The target was a DOD-type homing endonuclease domain-containing protein from Candidatus Kaiserbacteria.

Target sequence: MGAIKTLRYPKKSHRKKVTIPKRSKALAEFHGIMLGDGGIGNPWQATITLNATKDREYARYIQKLVSDLFALAPVIIKSKDRDALRILINSTTTVDFLVSSGLSRGNKLAKGLRIPKWILAKPSYRLACVRGLVDTDGCIFIHKHVVAKKLYRNIGLTFSSRSPELIFQVAAILGEFKIVPHITMRGTDIYLYQADAVARYLEIFGSSNTRITSVYEQWRGDRAA

Starting minibinder: MEEELARLFEESLLYSGDFIAFPFESGGRRYYQIKRGKETKVFTDEEEFIRELRRLIEEAKRR

Modelled complex:
Amino acid sequence: MGAIKTLRYPKKSHRKKVTIPKRSKALAEFHGIMLGDGGIGNPWQATITLNATKDREYARYIQKLVSDLFALAPVIIKSKDRDALRILINSTTTVDFLVSSGLSRGNKLAKGLRIPKWILAKPSYRLACVRGLVDTDGCIFIHKHVVAKKLYRNIGLTFSSRSPELIFQVAAILGEFKIVPHITMRGTDIYLYQADAVARYLEIFGSSNTRITSVYEQWRGDRAA
Amino acid sequence: MEEELARLFEESLLYSGDFIAFPFESGGRRYYQIKRGKETKVFTDEEEFIRELRRLIEEAKRR
Repeated sequence: MGAIKTLRYPKKSHRKKVTIPKRSKALAEFHGIMLGDGGIGNPWQATITLNATKDREYARYIQKLVSDLFALAPVIIKSKDRDALRILINSTTTVDFLVSSGLSRGNKLAKGLRIPKWILAKPSYRLACVRGLVDTDGCIFIHKHVVAKKLYRNIGLTFSSRSPELIFQVAAILGEFKIVPHITMRGTDIYLYQADAVARYLEIFGSSNTRITSVYEQWRGDRAA
Repeated sequence: MEEELARLFEESLLYSGDFIAFPFESGGRRYYQIKRGKETKVFTDEEEFIRELRRLIEEAKRR
């Protein structure tokens, strides 16, 4: 009750109220998504920018996640001049909540991009948050190599960030689950180069993004064939 | 030792406000790093890393 009274609502007498969620795995995953592809540039709007072609199904997942967490329907806009989708969360109340729970207004890199302490405090929250981060700023790769005149197809997974603290936090969480990443000399990329490491990541952390799961399943199916 | 390291990494995350400890590979070699504010310490010796990580966890618990 007190949280509802302390939150700002846009001035509209019959507008539907939003829900302020409790801490949960779903909220932790949403934080990962926001740290990855999200932004808070206005007091009344949070945005998530995705690739319109590759992330179409993931956008539907995020739409449901937002609806379940906040009891609001985000607006989705497809760009005419880029292959991009924008998910708009139009609520001053929700923005205030997100900032109070660890997200930054404005240029998130300049303000220090990090996983909030409340997420780091619970294993299930760490898992969910990393899933959200990798599902947005991660990439699954298939590399082809010729060795002794045979073609080999190797799978890899990467996560990129210009925040050194975020890279370190993700590496620590991966280490908790016995996954030792490669970190590039610039300190901006985490790589899992071995198929076993990618498989272990997906088994433990999972993925809500078909951009990742479909490539992995195709690679597995091709080897079985 | 692998199980011990995983447990220590899990426990250390409870104190992430004080320090961050993580493993990484580079150039085919395994390293361990502990970052405390602006101070960074890099280890190639797993036993040395475990001893320091345990010490920092115990120090953080006493606050």

Every structure and effect reported here rests on prediction, not measurement.

## Mutant 1: F9→Q

F9, in the binder's first helix, lay against target G175 and E176. Under F9→Q, the predicted interface became weaker. No reliable pose emerged. Glycine leaves the target's helical backbone exposed, and a flat ring probably covered it better than a flexible amide.

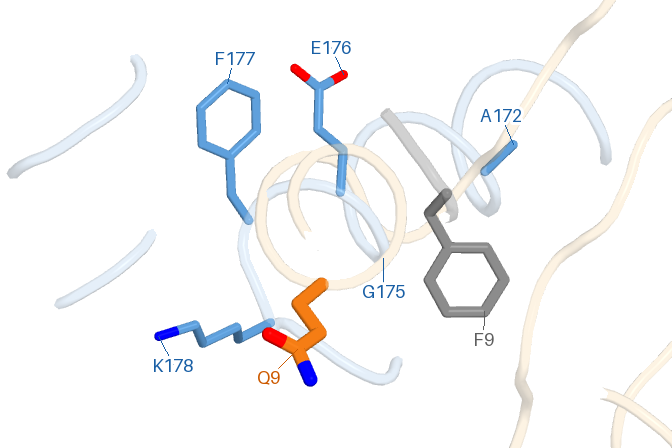
F9→Q overlaid on the earlier pose near target G175 and E176, with the old side chain gray, the new one orange and target residues blue. Each close-up shows one of several predicted models, with close polar atoms joined by dashes; the text follows the consensus of the predictions, so the two can differ.

## Mutant 2: F9→W

This swap enlarged the ring facing target G175 and E176. Its computed effect was to reduce target engagement. The placement was uncertain, but the result suggested that ring size mattered as well as aromaticity.

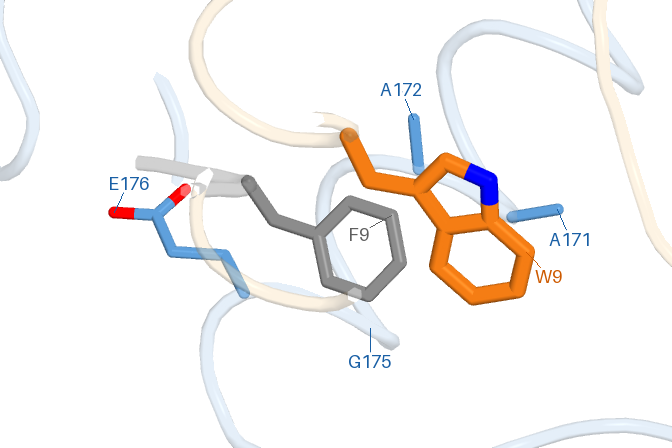
F9→W with target A171, A172, G175 and E176.

## Mutant 3: L13→M

Binder L13, one helical turn along, touched target R126 and I173. Introduced here, methionine was a predicted setback for binding. The complex was poorly defined. Methionine is also hydrophobic, so leucine's branched shape may have been what fitted.

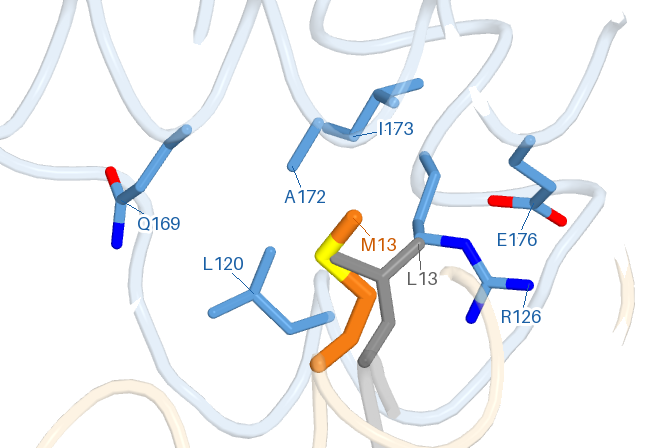
L13→M with target R126, A172 and I173.

## Mutant 4: F9→S/E10→V

Binder F9 covered target G175 and E176, while E10 pressed against the similarly charged E176. With both swaps present, modelled binding appeared diminished, and no dependable pose was found. Losing the ring could have outweighed any relief of repulsion, though the swaps were not separated.

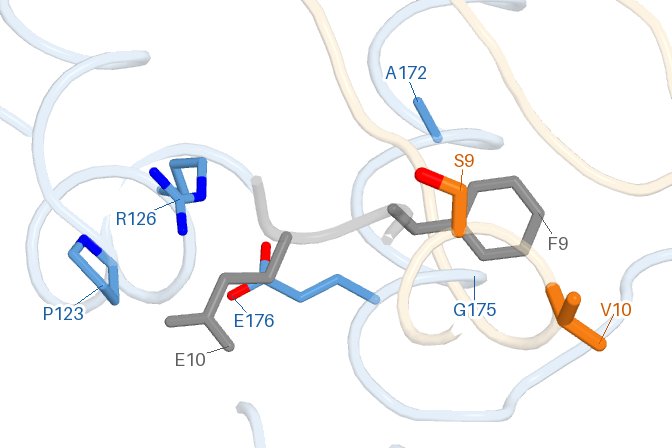
F9→S/E10→V on the earlier pose, near target R126, G175 and E176.

## Mutant 5: L13→F

An aromatic ring replaced the leucine touching target R126 and I173. The binder was predicted to be looser than the starting design. Its position was unresolved; the ring was perhaps too broad for this spot.

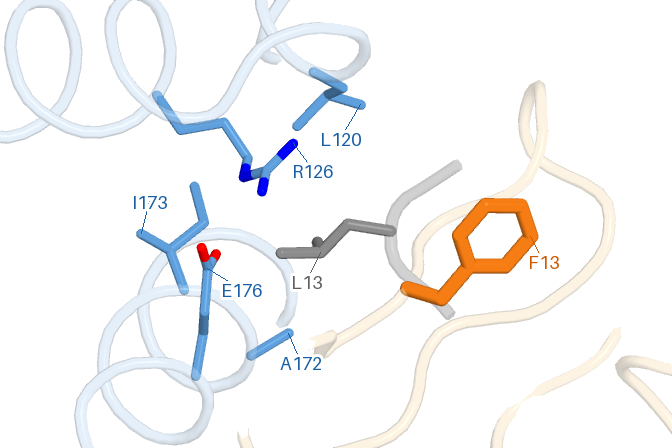
L13→F on the earlier pose, near target R126 and I173.

## Mutant 6: E10→R

This swap reversed the binder's negative charge beside target E176. According to the prediction, it made the binder far better at holding the target, and this became the best design so far.

R10 lay against target E176 and R126. Binder S16 gained a hydrogen bond to target Q169, while L13 lost contact with R126. Relieving the repulsion between glutamates was the likely benefit, even though R10 now sat near another positive charge.

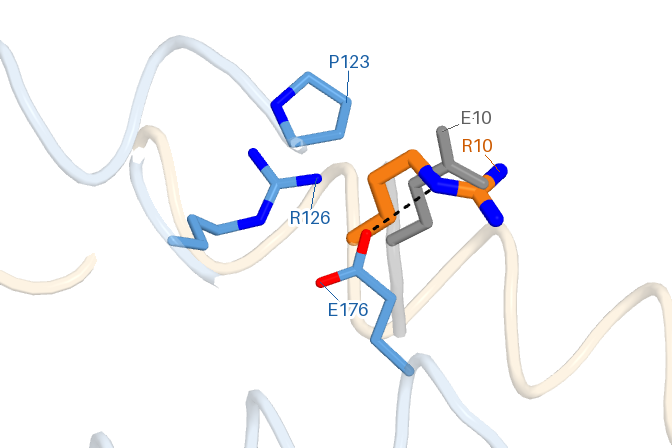
E10→R with target P123, R126 and E176.

## Mutant 7: L14→F/F24→L

In the E10→R design, helix residue L14 touched target A121, and F24, in the first strand, touched target I183. Under these swaps, the predicted interface became much weaker, with no trustworthy pose. Both sites stayed hydrophobic, pointing to a shape mismatch at either or both.

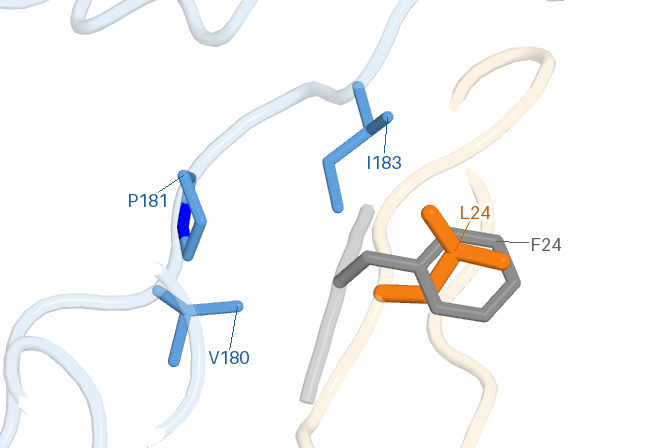
F24→L on the earlier pose, near target V180, P181 and I183.

## Mutant 8: F22→K

F22, in the binder's first strand, contacted target F168, A171, A172 and I183. The computed effect of lysine was a sharp drop in engagement. No clear binding arrangement remained, plausibly because a charge had replaced the ring at the center of a nonpolar patch.

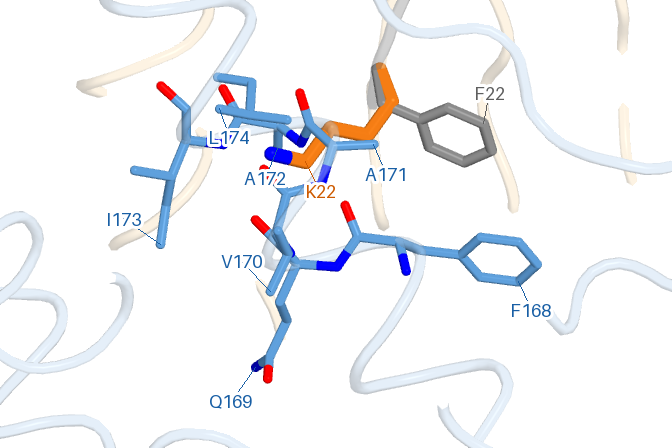
F22→K on the earlier pose, near target F168, A171 and A172.

## Mutant 9: L14→F

The binder leucine against target A121 was now changed alone. Phenylalanine was a major predicted setback. The binder adopted a different pose, with F14 against target K80, suggesting that the original site accommodated the ring poorly. This swap could by itself have explained mutant 7.

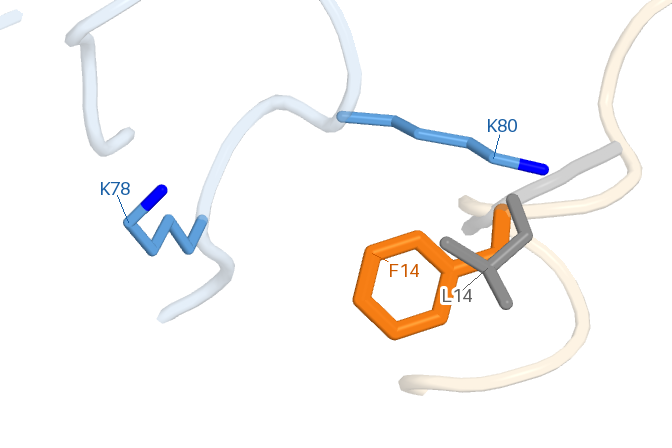
L14→F near target K78 and K80, with the old binder overlaid on the new pose.

## Mutant 10: E25→D/R30→F

Binder E25 touched target V180 and H182 and made a backbone hydrogen bond with P181; R30, in the second strand, also touched V180. With these swaps, modelled binding appeared greatly diminished. The pose was uncertain. Aspartate's shorter reach and lower preference for strands may have hurt, but the new ring could equally have been responsible.

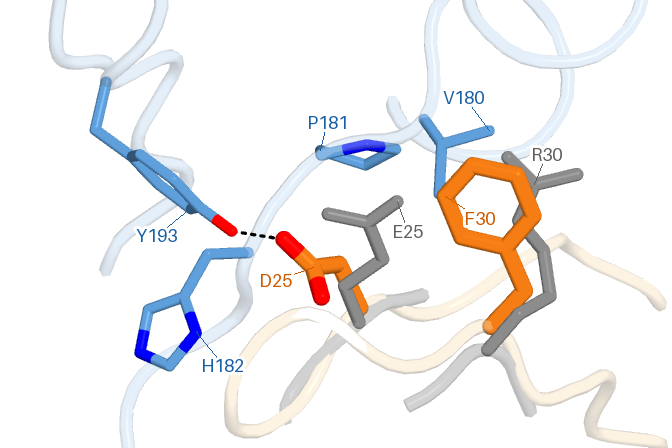
E25→D/R30→F with target V180, P181 and H182.

## Mutant 11: L13→K

In the best design so far, L13 rested on target A172 and I173. The lysine mutant was predicted to be much looser and could not be placed reliably. A charge probably suited these nonpolar neighbors poorly, adding to the apparent need for leucine's shape.

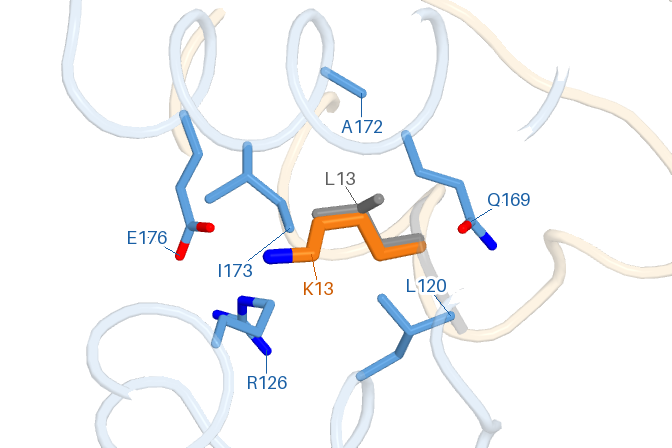
L13→K on the earlier pose, near target R126, A172 and I173.

## Mutant 12: L14→V

This swap shortened the binder side chain touching target A121. According to the prediction, it left the binder far worse at holding the target, without a settled pose. Valine branches next to the backbone, which helices disfavor, and it may also have fallen short of A121.

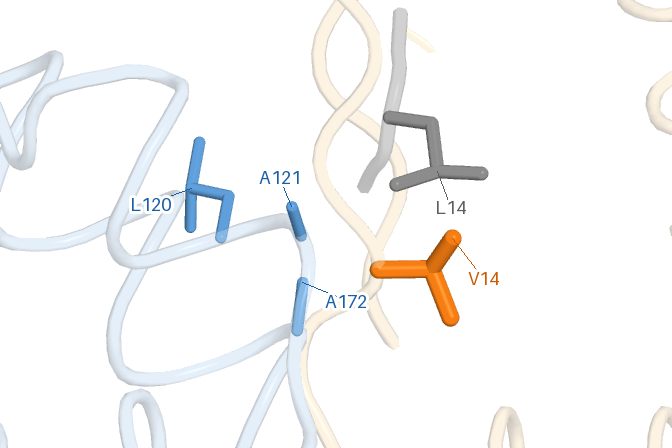
L14→V on the earlier pose, near target L120 and A121.

## Mutant 13: E3→V

E3, near the start of the binder's helix, had formed a salt bridge with target K178 initially but only grazed it in the best design so far. Under E3→V, the predicted interface became weaker. V3 made no consistent target contact, so even a loose charge attraction had probably been useful.

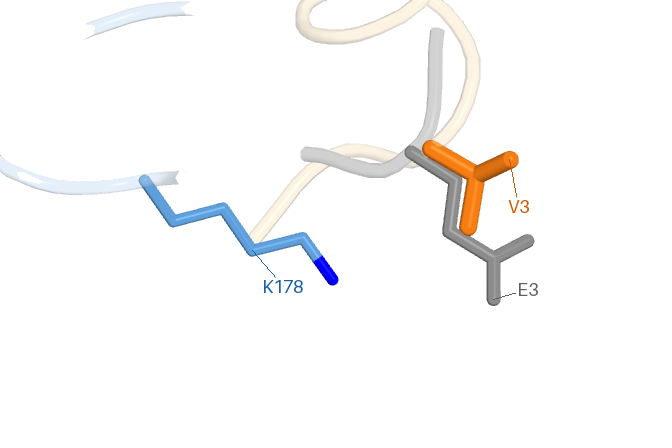
E3→V with target K178.

## Mutant 14: S12→M

Binder helix residue S12 had no consistent contact with the target. The computed effect of methionine was improved engagement, and it joined R10 in the best design so far.

M12 brushed target A172, while the hydrogen bond from binder S16 to target Q169 disappeared. Extra nonpolar coverage or a steadier helix might have helped; so light a contact did not fully explain the gain.

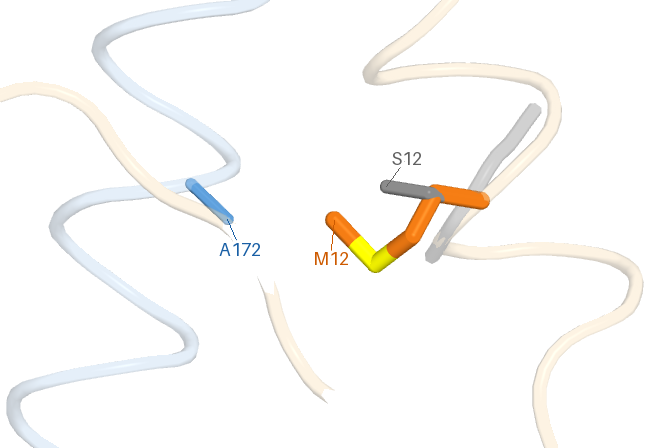
S12→M with target A172.

## Mutant 15: P23→Y

P23, in the binder's first strand, sat against target G175 and V180. Introduced into this binder, tyrosine was a large predicted setback. Y23 kept both contacts, and binder F24 gained one with target P181. The contacts did not explain the loss, though crowding by the larger side chain was possible.

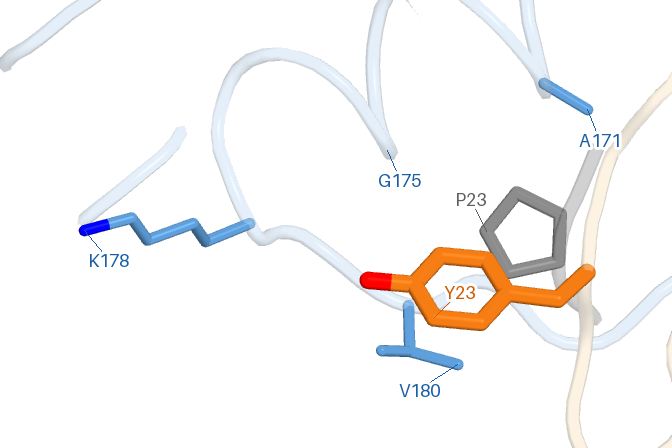
P23→Y with target A171, G175, K178 and V180.

## Mutant 16: G17→S/P23→A

Binder loop residue G17 had no lasting target contact, and P23 touched target G175 and V180. With both swaps present, modelled binding appeared enhanced, and both were carried forward.

S17 lightly touched target K117, while A23 kept only the V180 contact. Serine may have restrained the loop, or alanine may have eased the strand while staying small. Neither was tested alone.

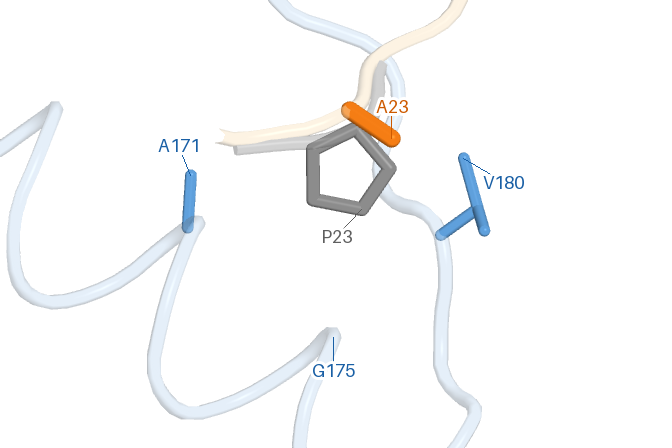
P23→A with target A171, G175 and V180.

## Mutant 17: M12→E/L14→I

Binder M12 grazed target A172, and L14 touched target A121. This mutant was predicted to be far looser than the best design so far, and its pose was unreliable. A charge near A172 may have been costly, as may isoleucine's valine-like branching; their effects could not be separated.

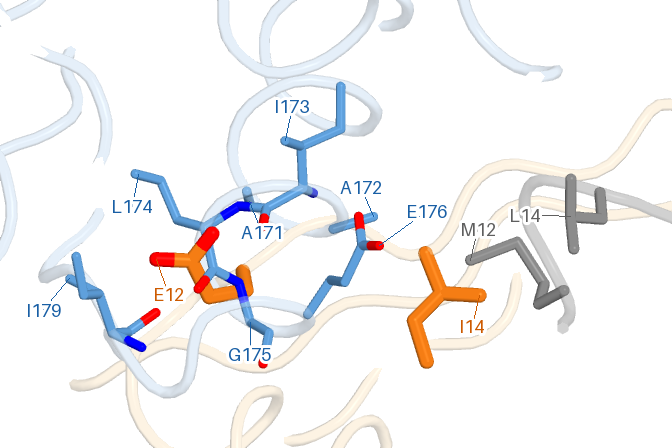
M12→E/L14→I on the earlier pose, near target A172, I173 and E176.

## Mutant 18: F9→E/I20→R

Binder F9 covered target G175 and E176, and I20, in the first strand, touched target F168 and Q169. According to the prediction, these swaps made the binder much worse at holding the target. No convincing pose emerged. Both replaced hydrophobic packing with charge, and E9 probably also faced repulsion from target E176.

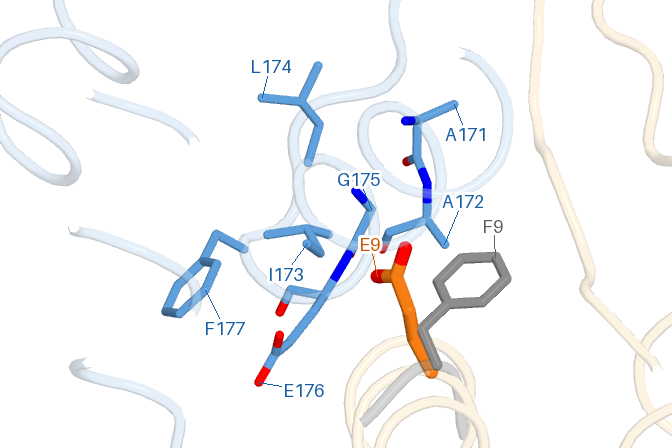
F9→E on the earlier pose, near target A172, G175 and E176.

## Final design and target preferences

The best design overall was mutant 16, carrying E10→R/S12→M/G17→S/P23→A. Its interface was confidently modelled, and its predicted binding far exceeded that of the start.

Final sequence: MEEELARLFREMLLYSSDFIAFAFESGGRRYYQIKRGKETKVFTDEEEFIRELRRLIEEAKRR

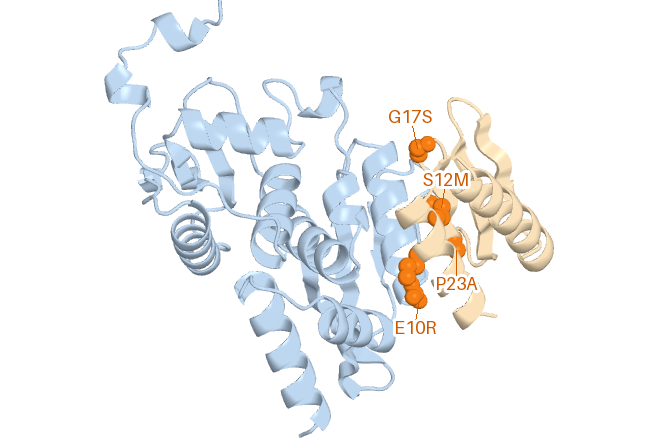
The final complex, with the target pale blue, the binder pale orange and changed side chains as orange spheres.

The predictions favored closely fitted hydrophobic side chains around the target helix spanning F168 to E176. Binder F22 covered target F168, A171, A172 and I183, with I20 alongside. From the binder's helix, F9 covered target G175, L13 met I173, and L14 met A121. No replacement tried at these binder positions helped, even a hydrophobic one, although I20 was changed only in a pair.

Along the target loop, binder F24 touched I183, and E25 made backbone hydrogen bonds with P181 and I183. A small residue at binder position 23, beside target V180, appeared preferable to a bulky ring.

At the edges, the predictions favored binder E3 opposite target K178, arginine at position 10 beside target E176, and methionine at position 12 near target A172. They argued against acidic residues facing target E176, charges on the nonpolar patch, and resizing or reshaping the binder's hydrophobic anchors.